Antibody Fv design against a bacterial lipoyl-binding domain

The target is a bacterial lipoyl-binding domain-containing protein, possibly just one domain of it: MSTSDLLSEMPGSVVSIEKTVGDSVEADETILVIEAMKMEIPVAAPRAGKISTILVGPGDQISEGQKLAVIEF

The starting Fv, with heavy (H:) and light (L:) chains each numbered sequentially, is: VH: QVQLVQSGAEVKKPGASVKVSCKASGYTFIEYHMHWVRQAPGQGLEWMGRINPYSGETKYAPRLQDRVTMTRDTSTSTVYMELSSLRSEDTAVYYCARQDHGGSLDYWGQGTTVTVSS VL: DVVMTQSPLSLPVTLGQPASISCKSSQSLSSEYRKNLLHWFQQRPGQSPRRLIYKVSSRASGVPDRFSGSGSGTDFTLKISRVEAEDVGVYYCMQNDKGRLTFGQGTRLEIK

This is the structural model for those sequences.
Amino acid sequence: MSTSDLLSEMPGSVVSIEKTVGDSVEADETILVIEAMKMEIPVAAPRAGKISTILVGPGDQISEGQKLAVIEF
Amino acid sequence: QVQLVQSGAEVKKPGASVKVSCKASGYTFIEYHMHWVRQAPGQGLEWMGRINPYSGETKYAPRLQDRVTMTRDTSTSTVYMELSSLRSEDTAVYYCARQDHGGSLDYWGQGTTVTVSS
Amino acid sequence: DVVMTQSPLSLPVTLGQPASISCKSSQSLSSEYRKNLLHWFQQRPGQSPRRLIYKVSSRASGVPDRFSGSGSGTDFTLKISRVEAEDVGVYYCMQNDKGRLTFGQGTRLEIK
Repeated sequence: MSTSDLLSEMPGSVVSIEKTVGDSVEADETILVIEAMKMEIPVAAPRAGKISTILVGPGDQISEGQKLAVIEF
Repeated sequence: QVQLVQSGAEVKKPGASVKVSCKASGYTFIEYHMHWVRQAPGQGLEWMGRINPYSGETKYAPRLQDRVTMTRDTSTSTVYMELSSLRSEDTAVYYCARQDHGGSLDYWGQGTTVTVSS
Repeated sequence: DVVMTQSPLSLPVTLGQPASISCKSSQSLSSEYRKNLLHWFQQRPGQSPRRLIYKVSSRASGVPDRFSGSGSGTDFTLKISRVEAEDVGVYYCMQNDKGRLTFGQGTRLEIK
């Protein structure tokens, strides 16, 4: 079992969390949504896996490179 | 065993202030936002505001922003809500509630009755 | 400000019959990517509210499967497939807009 960190590519604020810990996800499936540059930007799974941890929630301000979730493969 | 335990009932006169506490246990306090929600007798739920206990950042309902202050003490895992210039319309049960990462309110305190009477 | 409007405000129901509660938002709570900003709470007489349904359709721990949630955009629904006596109480929808919350007015469910 290996893990991968889901990182934000840009600063912004969290709008919604679309998955729950324990959910299976496919590649490119949206895990959460941020607002940056006045746009909603999906943060998607890089490959199929299972969500083991979610570290942020609606209303959080996030930085570029910030860890948002952990995915197991 | 997440628990949110609030301070006891208060009776106040108009024009006074009240400060209600909510002590959290059973989880990492700074990782979850804390909301305050009140309910006047026979009425629905009214959101008052929330605090991010990590940073201390607050957001308040516009109707209350001139009278409400929320603070926290990370050493005791406690949030506080203070409402000033009390009126009879502020008579209500005041709840603290934790925001889960999904954006819902997964745990609620037992409520604190505040009675404002002349 | 997002306004949440529930209907009906009073819902008398016969034991064992279905019940349906509508929650409508003044602004869309859904987009291409986000769908999960609407939540439901139950408040039994004399008790604190408790989480019932989160993220539109996910049941909270300990909530019976006769409760279900659905909806998108501005229109959301809470359904109870067979009402039981313990379901008496007030039901609230809530939206979370980047940490700012708005509740519906509440729907009082009673056994007739």

Every structure and binding outcome here is a prediction, and none comes from measurement.

The first candidate applies H:p.His33Ile to the starting template and scores below it. In CDR-H1, the histidine rests against target Gly59 and hydrogen-bonds to target Asp60. Isoleucine only grazes target Pro58 and Asp60, and its lack of a polar group for the carboxylate probably contributes to the loss.

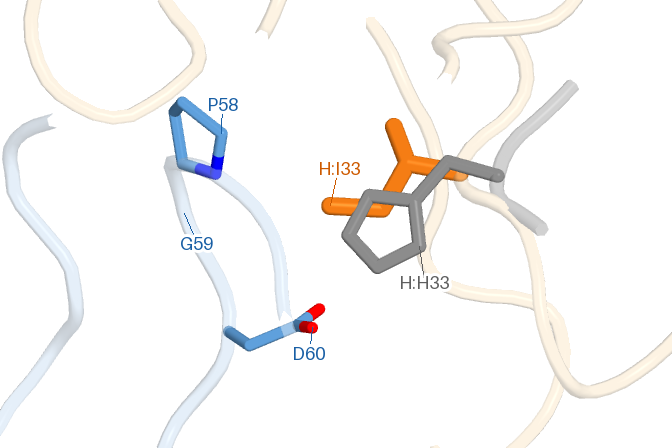
H:p.His33Ile beside target Pro58, Gly59 and Asp60, with the old side chain gray, the new one orange and target residues blue. Only one of the repeated predictions is pictured each time, with dashes for its possible hydrogen bonds; the text counts only contacts that most of the models share.

Combining L:p.Tyr54Ser, L:p.Asn96Leu and L:p.Lys98Thr gives a large predicted loss. In the template, framework L:Tyr54 has no stable contact, L:Asn96 brushes target Pro58, and L:Lys98 in CDR-L3 lies against target Val15 and forms a salt bridge with target Glu35. Threonine cannot supply that charge, but the candidate has no reliable pose, and no single edit can be blamed.

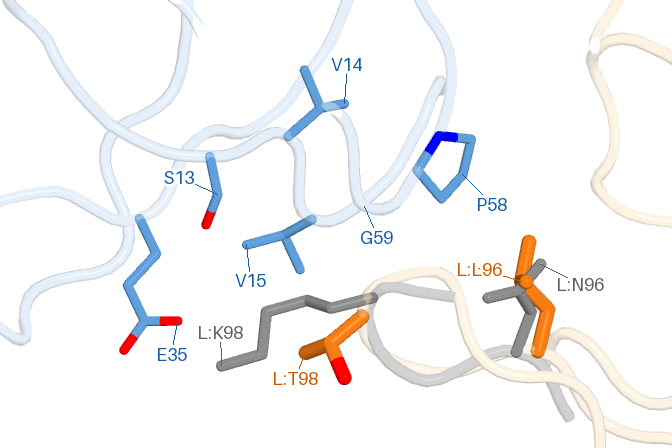
L:p.Lys98Thr and L:p.Asn96Leu near target Val15, Glu35 and Pro58.

L:p.Arg34Lys, in CDR-L1, is predicted to be damaging. Arginine lies against target Ser16 and Glu40, forming a salt bridge with the latter, whereas lysine meets only target Val15. L:Leu37 also leaves target Ser16. New heavy-chain contacts, including a salt bridge from H:Arg50 to target Asp60, do not compensate, suggesting that arginine's reach matters in this pose.

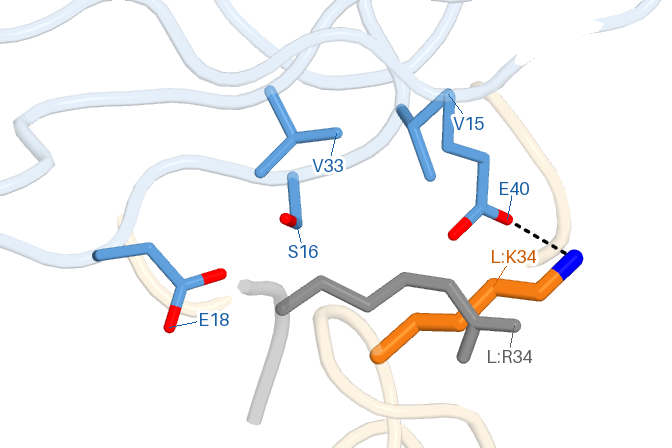
L:p.Arg34Lys with target Val15, Ser16 and Glu40.

A candidate carrying H:p.Glu31Ser, H:p.Ser55Thr and H:p.Glu57Gln scores far above the template and replaces it. None of the original residues has a steady contact. Now H:Ser31 hydrogen-bonds to the backbone of target Ile54, H:Gln57 in CDR-H2 rests on target Gln61 and bonds to its backbone, and H:Thr55 skims target Gln66.

The pose shifts as well. H:Ile30 meets target Leu55 and H:His33 engages target Gly57, while CDR-L1 gives up contacts with target Glu40 and Pro42. Exchanging two acids for neutral hydrogen-bond donors may let the heavy chain settle closer, although this candidate cannot separate the three edits.

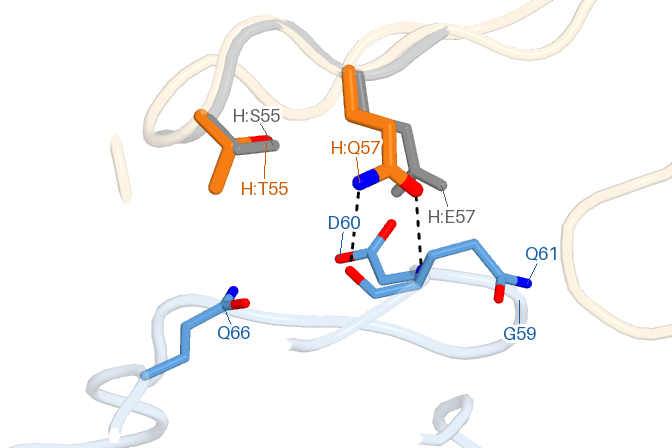
H:p.Glu57Gln and H:p.Ser55Thr near target Asp60, Gln61 and Gln66, with the old binder laid onto the new pose.

On this template, H:p.Gly102His brings a predicted loss. Neither residue at this CDR-H3 position holds a target contact, so contacts do not explain the result. Glycine may permit a loop shape that histidine disfavors.

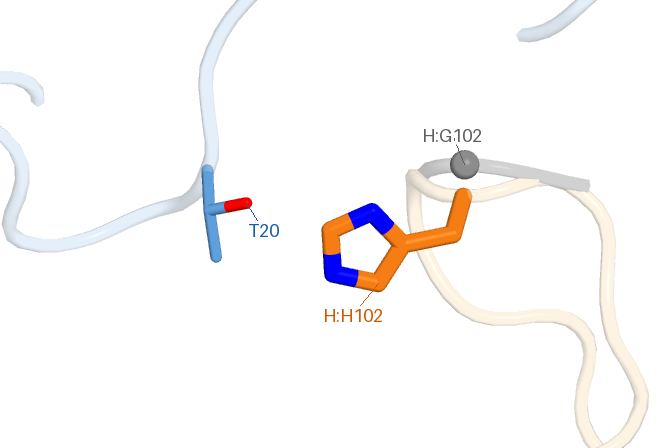
H:p.Gly102His with target Thr20.

Together, H:p.Ile30Leu, H:p.Gln57Glu and L:p.Glu32Arg score below the template. H:Leu30 has only a glancing contact with target Leu55. H:Glu57 keeps the backbone bond to target Gln61 but brings a negative charge close to target Asp60, while L:Arg32 relieves a similar repulsion at target Glu40. Looser packing and the new repulsion plausibly outweigh that relief.

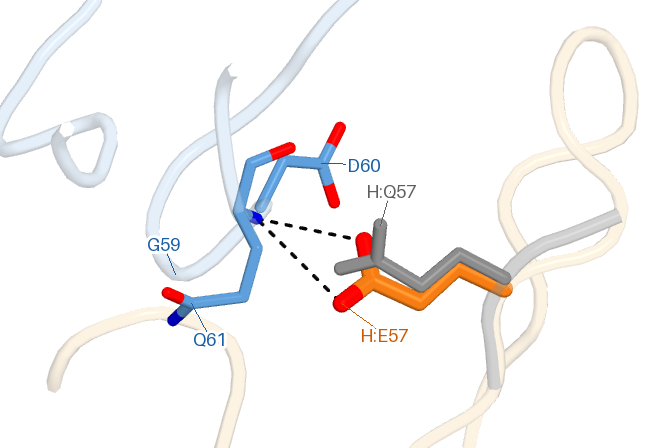
H:p.Gln57Glu beside target Gly59, Asp60 and Gln61.

H:p.Ser31Leu is predicted to be severely damaging. The hydrogen bond to the backbone of target Ile54 disappears, and leucine finds no lasting contact. The pose moves, separating H:Ile30 from target Leu55 and H:His33 from target Gly57. Although hydrogen bonds form elsewhere, the result suggests that the small hydroxyl side chain helps seat CDR-H1.

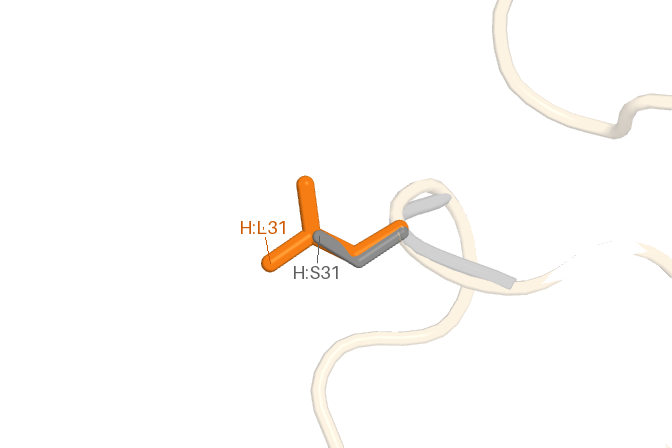
H:p.Ser31Leu, with the old binder laid onto the new pose and no target residue close enough to draw.

At the same position, H:p.Ser31Phe scores far below the template. Phenylalanine cannot reproduce serine's bond to target Ile54, and its ring may be too bulky so near the backbone. The modelled placement is too uncertain to show new contacts.

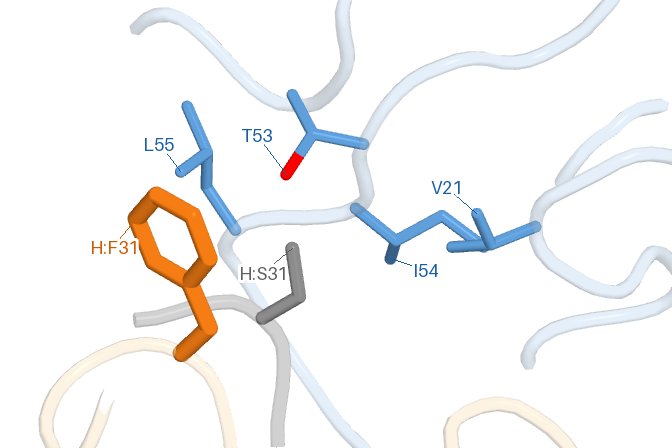
H:p.Ser31Phe with target Val21, Thr53, Ile54 and Leu55.

The combination of H:p.Ile30Leu, H:p.His33Ala and L:p.Lys98Glu produces a large predicted loss. H:Leu30 again loosens the contact with target Leu55, and H:Ala33 loses histidine's hydrogen bonds to target Asp60 and the Gly57 backbone. L:Glu98 turns the salt bridge with target Glu35 into a meeting of like charges. Each could be costly, but their shares are unknown.

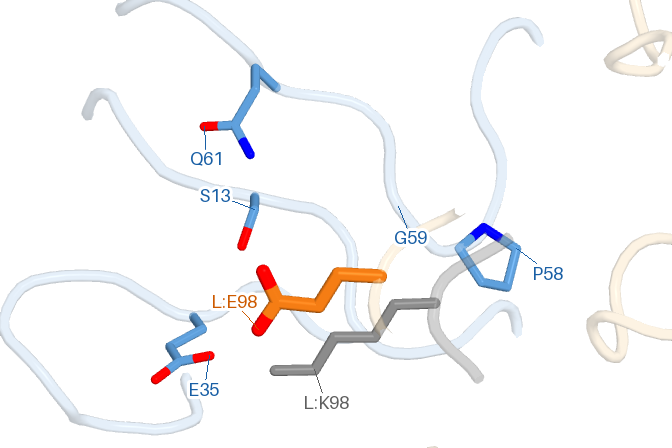
L:p.Lys98Glu with target Ser13, Glu35 and Pro58.

With H:p.Ile30His, L:p.Tyr33His and L:p.Arg34Tyr, the candidate scores below the template. H:His30 still rests on target Leu55, and L:Tyr34 adds target Ser16 to the existing Val15 contact. L:His33 keeps target Glu40 but loses target Val33, while H:His101 comes away from target Thr20. The lost packing may matter, though no edit is isolated.

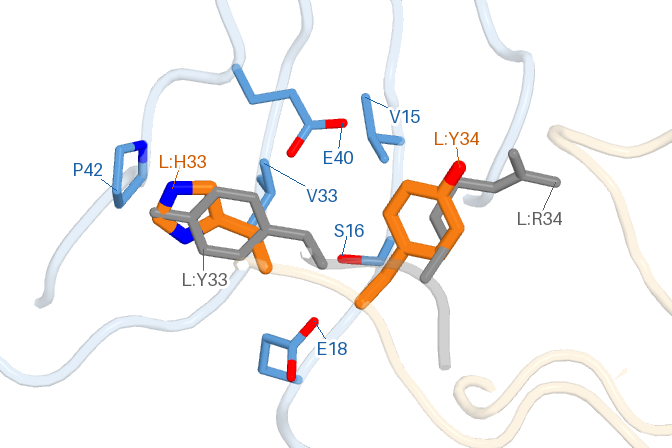
L:p.Tyr33His and L:p.Arg34Tyr near target Val15, Ser16, Val33 and Glu40.

H:p.Ile30Leu, H:p.His33Ala and L:p.Arg100Pro are jointly predicted to be highly damaging. In the template, H:Ile30 contacts target Leu55 and H:His33 bonds to target Gly57 and Asp60, while L:Arg100 has no regular target partner. No dependable pose emerges, so the missing histidine bonds and a proline-distorted CDR-L3 are only possible explanations.

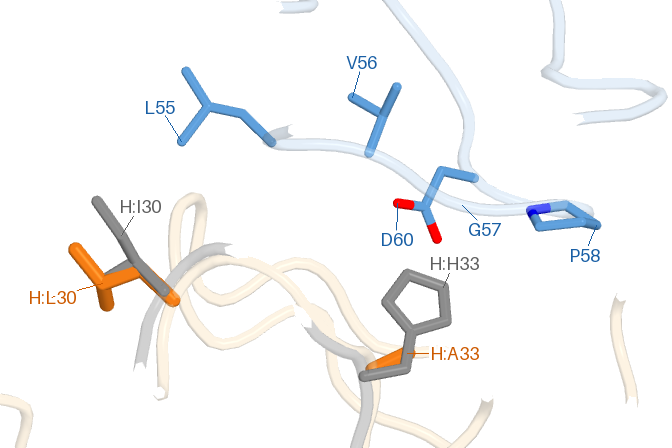
H:p.His33Ala and H:p.Ile30Leu near target Leu55, Gly57 and Asp60.

H:p.Gln99Glu yields a predicted gain and is carried into the template. Both side chains at this CDR-H3 position only brush target Pro58, leaving the gain unexplained by contacts. An electrostatic effect within the antibody is conceivable.

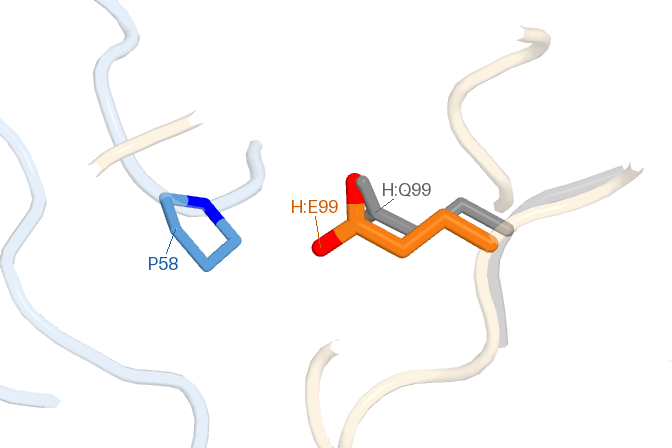
H:p.Gln99Glu beside target Pro58.

The H:p.His33Lys candidate scores far below the updated template. Histidine sits against target Gly57 and hydrogen-bonds to target Asp60. Lysine keeps both partners, forms a salt bridge with the aspartate and bonds to the backbone of target Pro58, although H:His101 loses its packing against target Thr20. These contacts do not readily explain so large a loss. As isoleucine also scores lower here, the ring's combination of shape and polarity may be what counts.

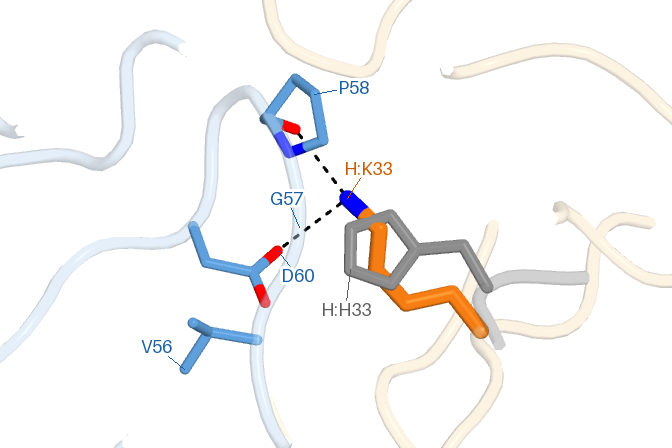
H:p.His33Lys with target Val56, Gly57, Pro58 and Asp60.

Making H:p.Tyr32Lys, L:p.Ser31Thr and L:p.Arg34Ala together results in a large predicted loss. H:Lys32 loses tyrosine's light touch on target Thr20 and Val21. At two previously unengaged positions, L:Thr31 hydrogen-bonds to target Glu40 and L:Ala34 grazes target Val15 and Ser16. The cost may be indirect, since H:Ser31 loses its bond to target Ile54 and H:His101 loses its hold on target Thr20.

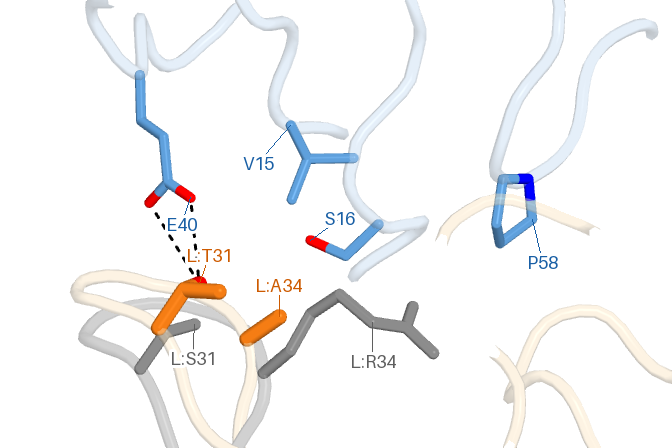
L:p.Arg34Ala and L:p.Ser31Thr near target Val15, Ser16 and Glu40.

L:p.Tyr33Arg is predicted to be tolerated, scoring about level with the template, which keeps its tyrosine. Both residues lie against target Val33 and Glu40, and arginine adds a salt bridge to the latter. The cost of stripping water from the charges may offset their attraction.

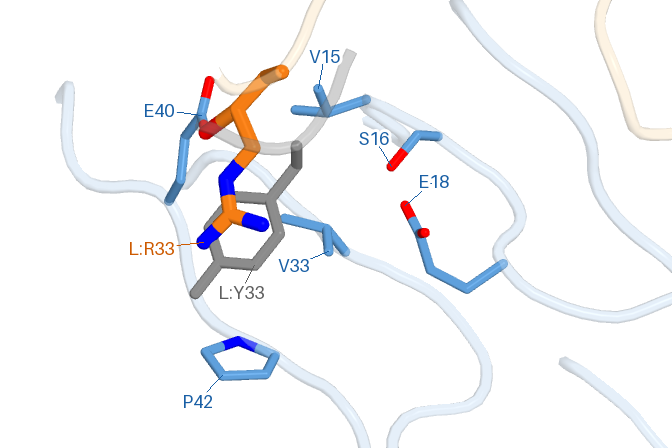
L:p.Tyr33Arg with target Val33, Glu40 and Pro42.

The best design overall carries H:p.Glu31Ser, H:p.Ser55Thr, H:p.Glu57Gln and H:p.Gln99Glu. It scores far above the start and has a confidently predicted interface. Its sequence is: VH: QVQLVQSGAEVKKPGASVKVSCKASGYTFISYHMHWVRQAPGQGLEWMGRINPYTGQTKYAPRLQDRVTMTRDTSTSTVYMELSSLRSEDTAVYYCAREDHGGSLDYWGQGTTVTVSS VL: DVVMTQSPLSLPVTLGQPASISCKSSQSLSSEYRKNLLHWFQQRPGQSPRRLIYKVSSRASGVPDRFSGSGSGTDFTLKISRVEAEDVGVYYCMQNDKGRLTFGQGTRLEIK

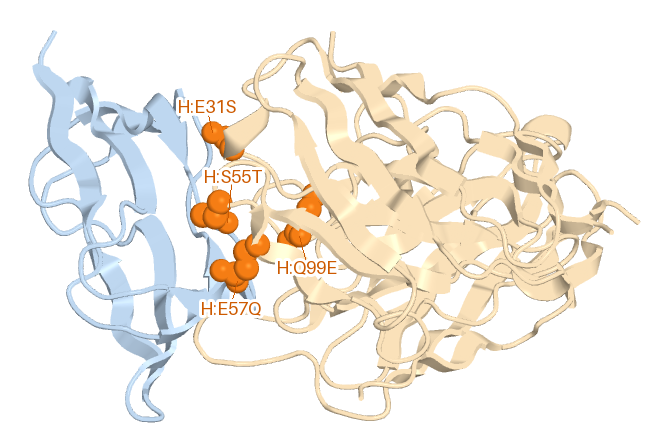
The whole final complex, with the target pale blue, the binder pale orange and side chains that differ from the start as orange spheres.

The predictions favor an interface led by the heavy chain along target Ile54 to Gln61, with hydrogen bonds to the backbone and to Asp60. The clearest preferences are a small hydrogen-bonding residue at H:Ser31 and the polar ring of H:His33. In the final model, H:Arg50 and H:Asn52 also engage target Asp60, H:Lys59 bonds to target Gly59, H:Ile30 and H:Tyr54 cover target Leu55, and H:His101 sits among target Ile17, Thr20, Val21 and Ile54. Of these supporting residues, only H:Ile30 is varied. Combined edits tentatively favor that isoleucine, neutral H:Gln57 near target Asp60, and positive L:Lys98 opposite target Glu35. Either L:Tyr33 or L:Arg33 can span target Val33 and Glu40.

The predictions argue against bulky hydrophobic residues in place of H:Ser31, against replacing H:His33 even to gain a salt bridge, and, less firmly, against acids facing target Asp60 or Glu35. They also favor keeping H:Glu99 and H:Gly102, despite how little either touches the target.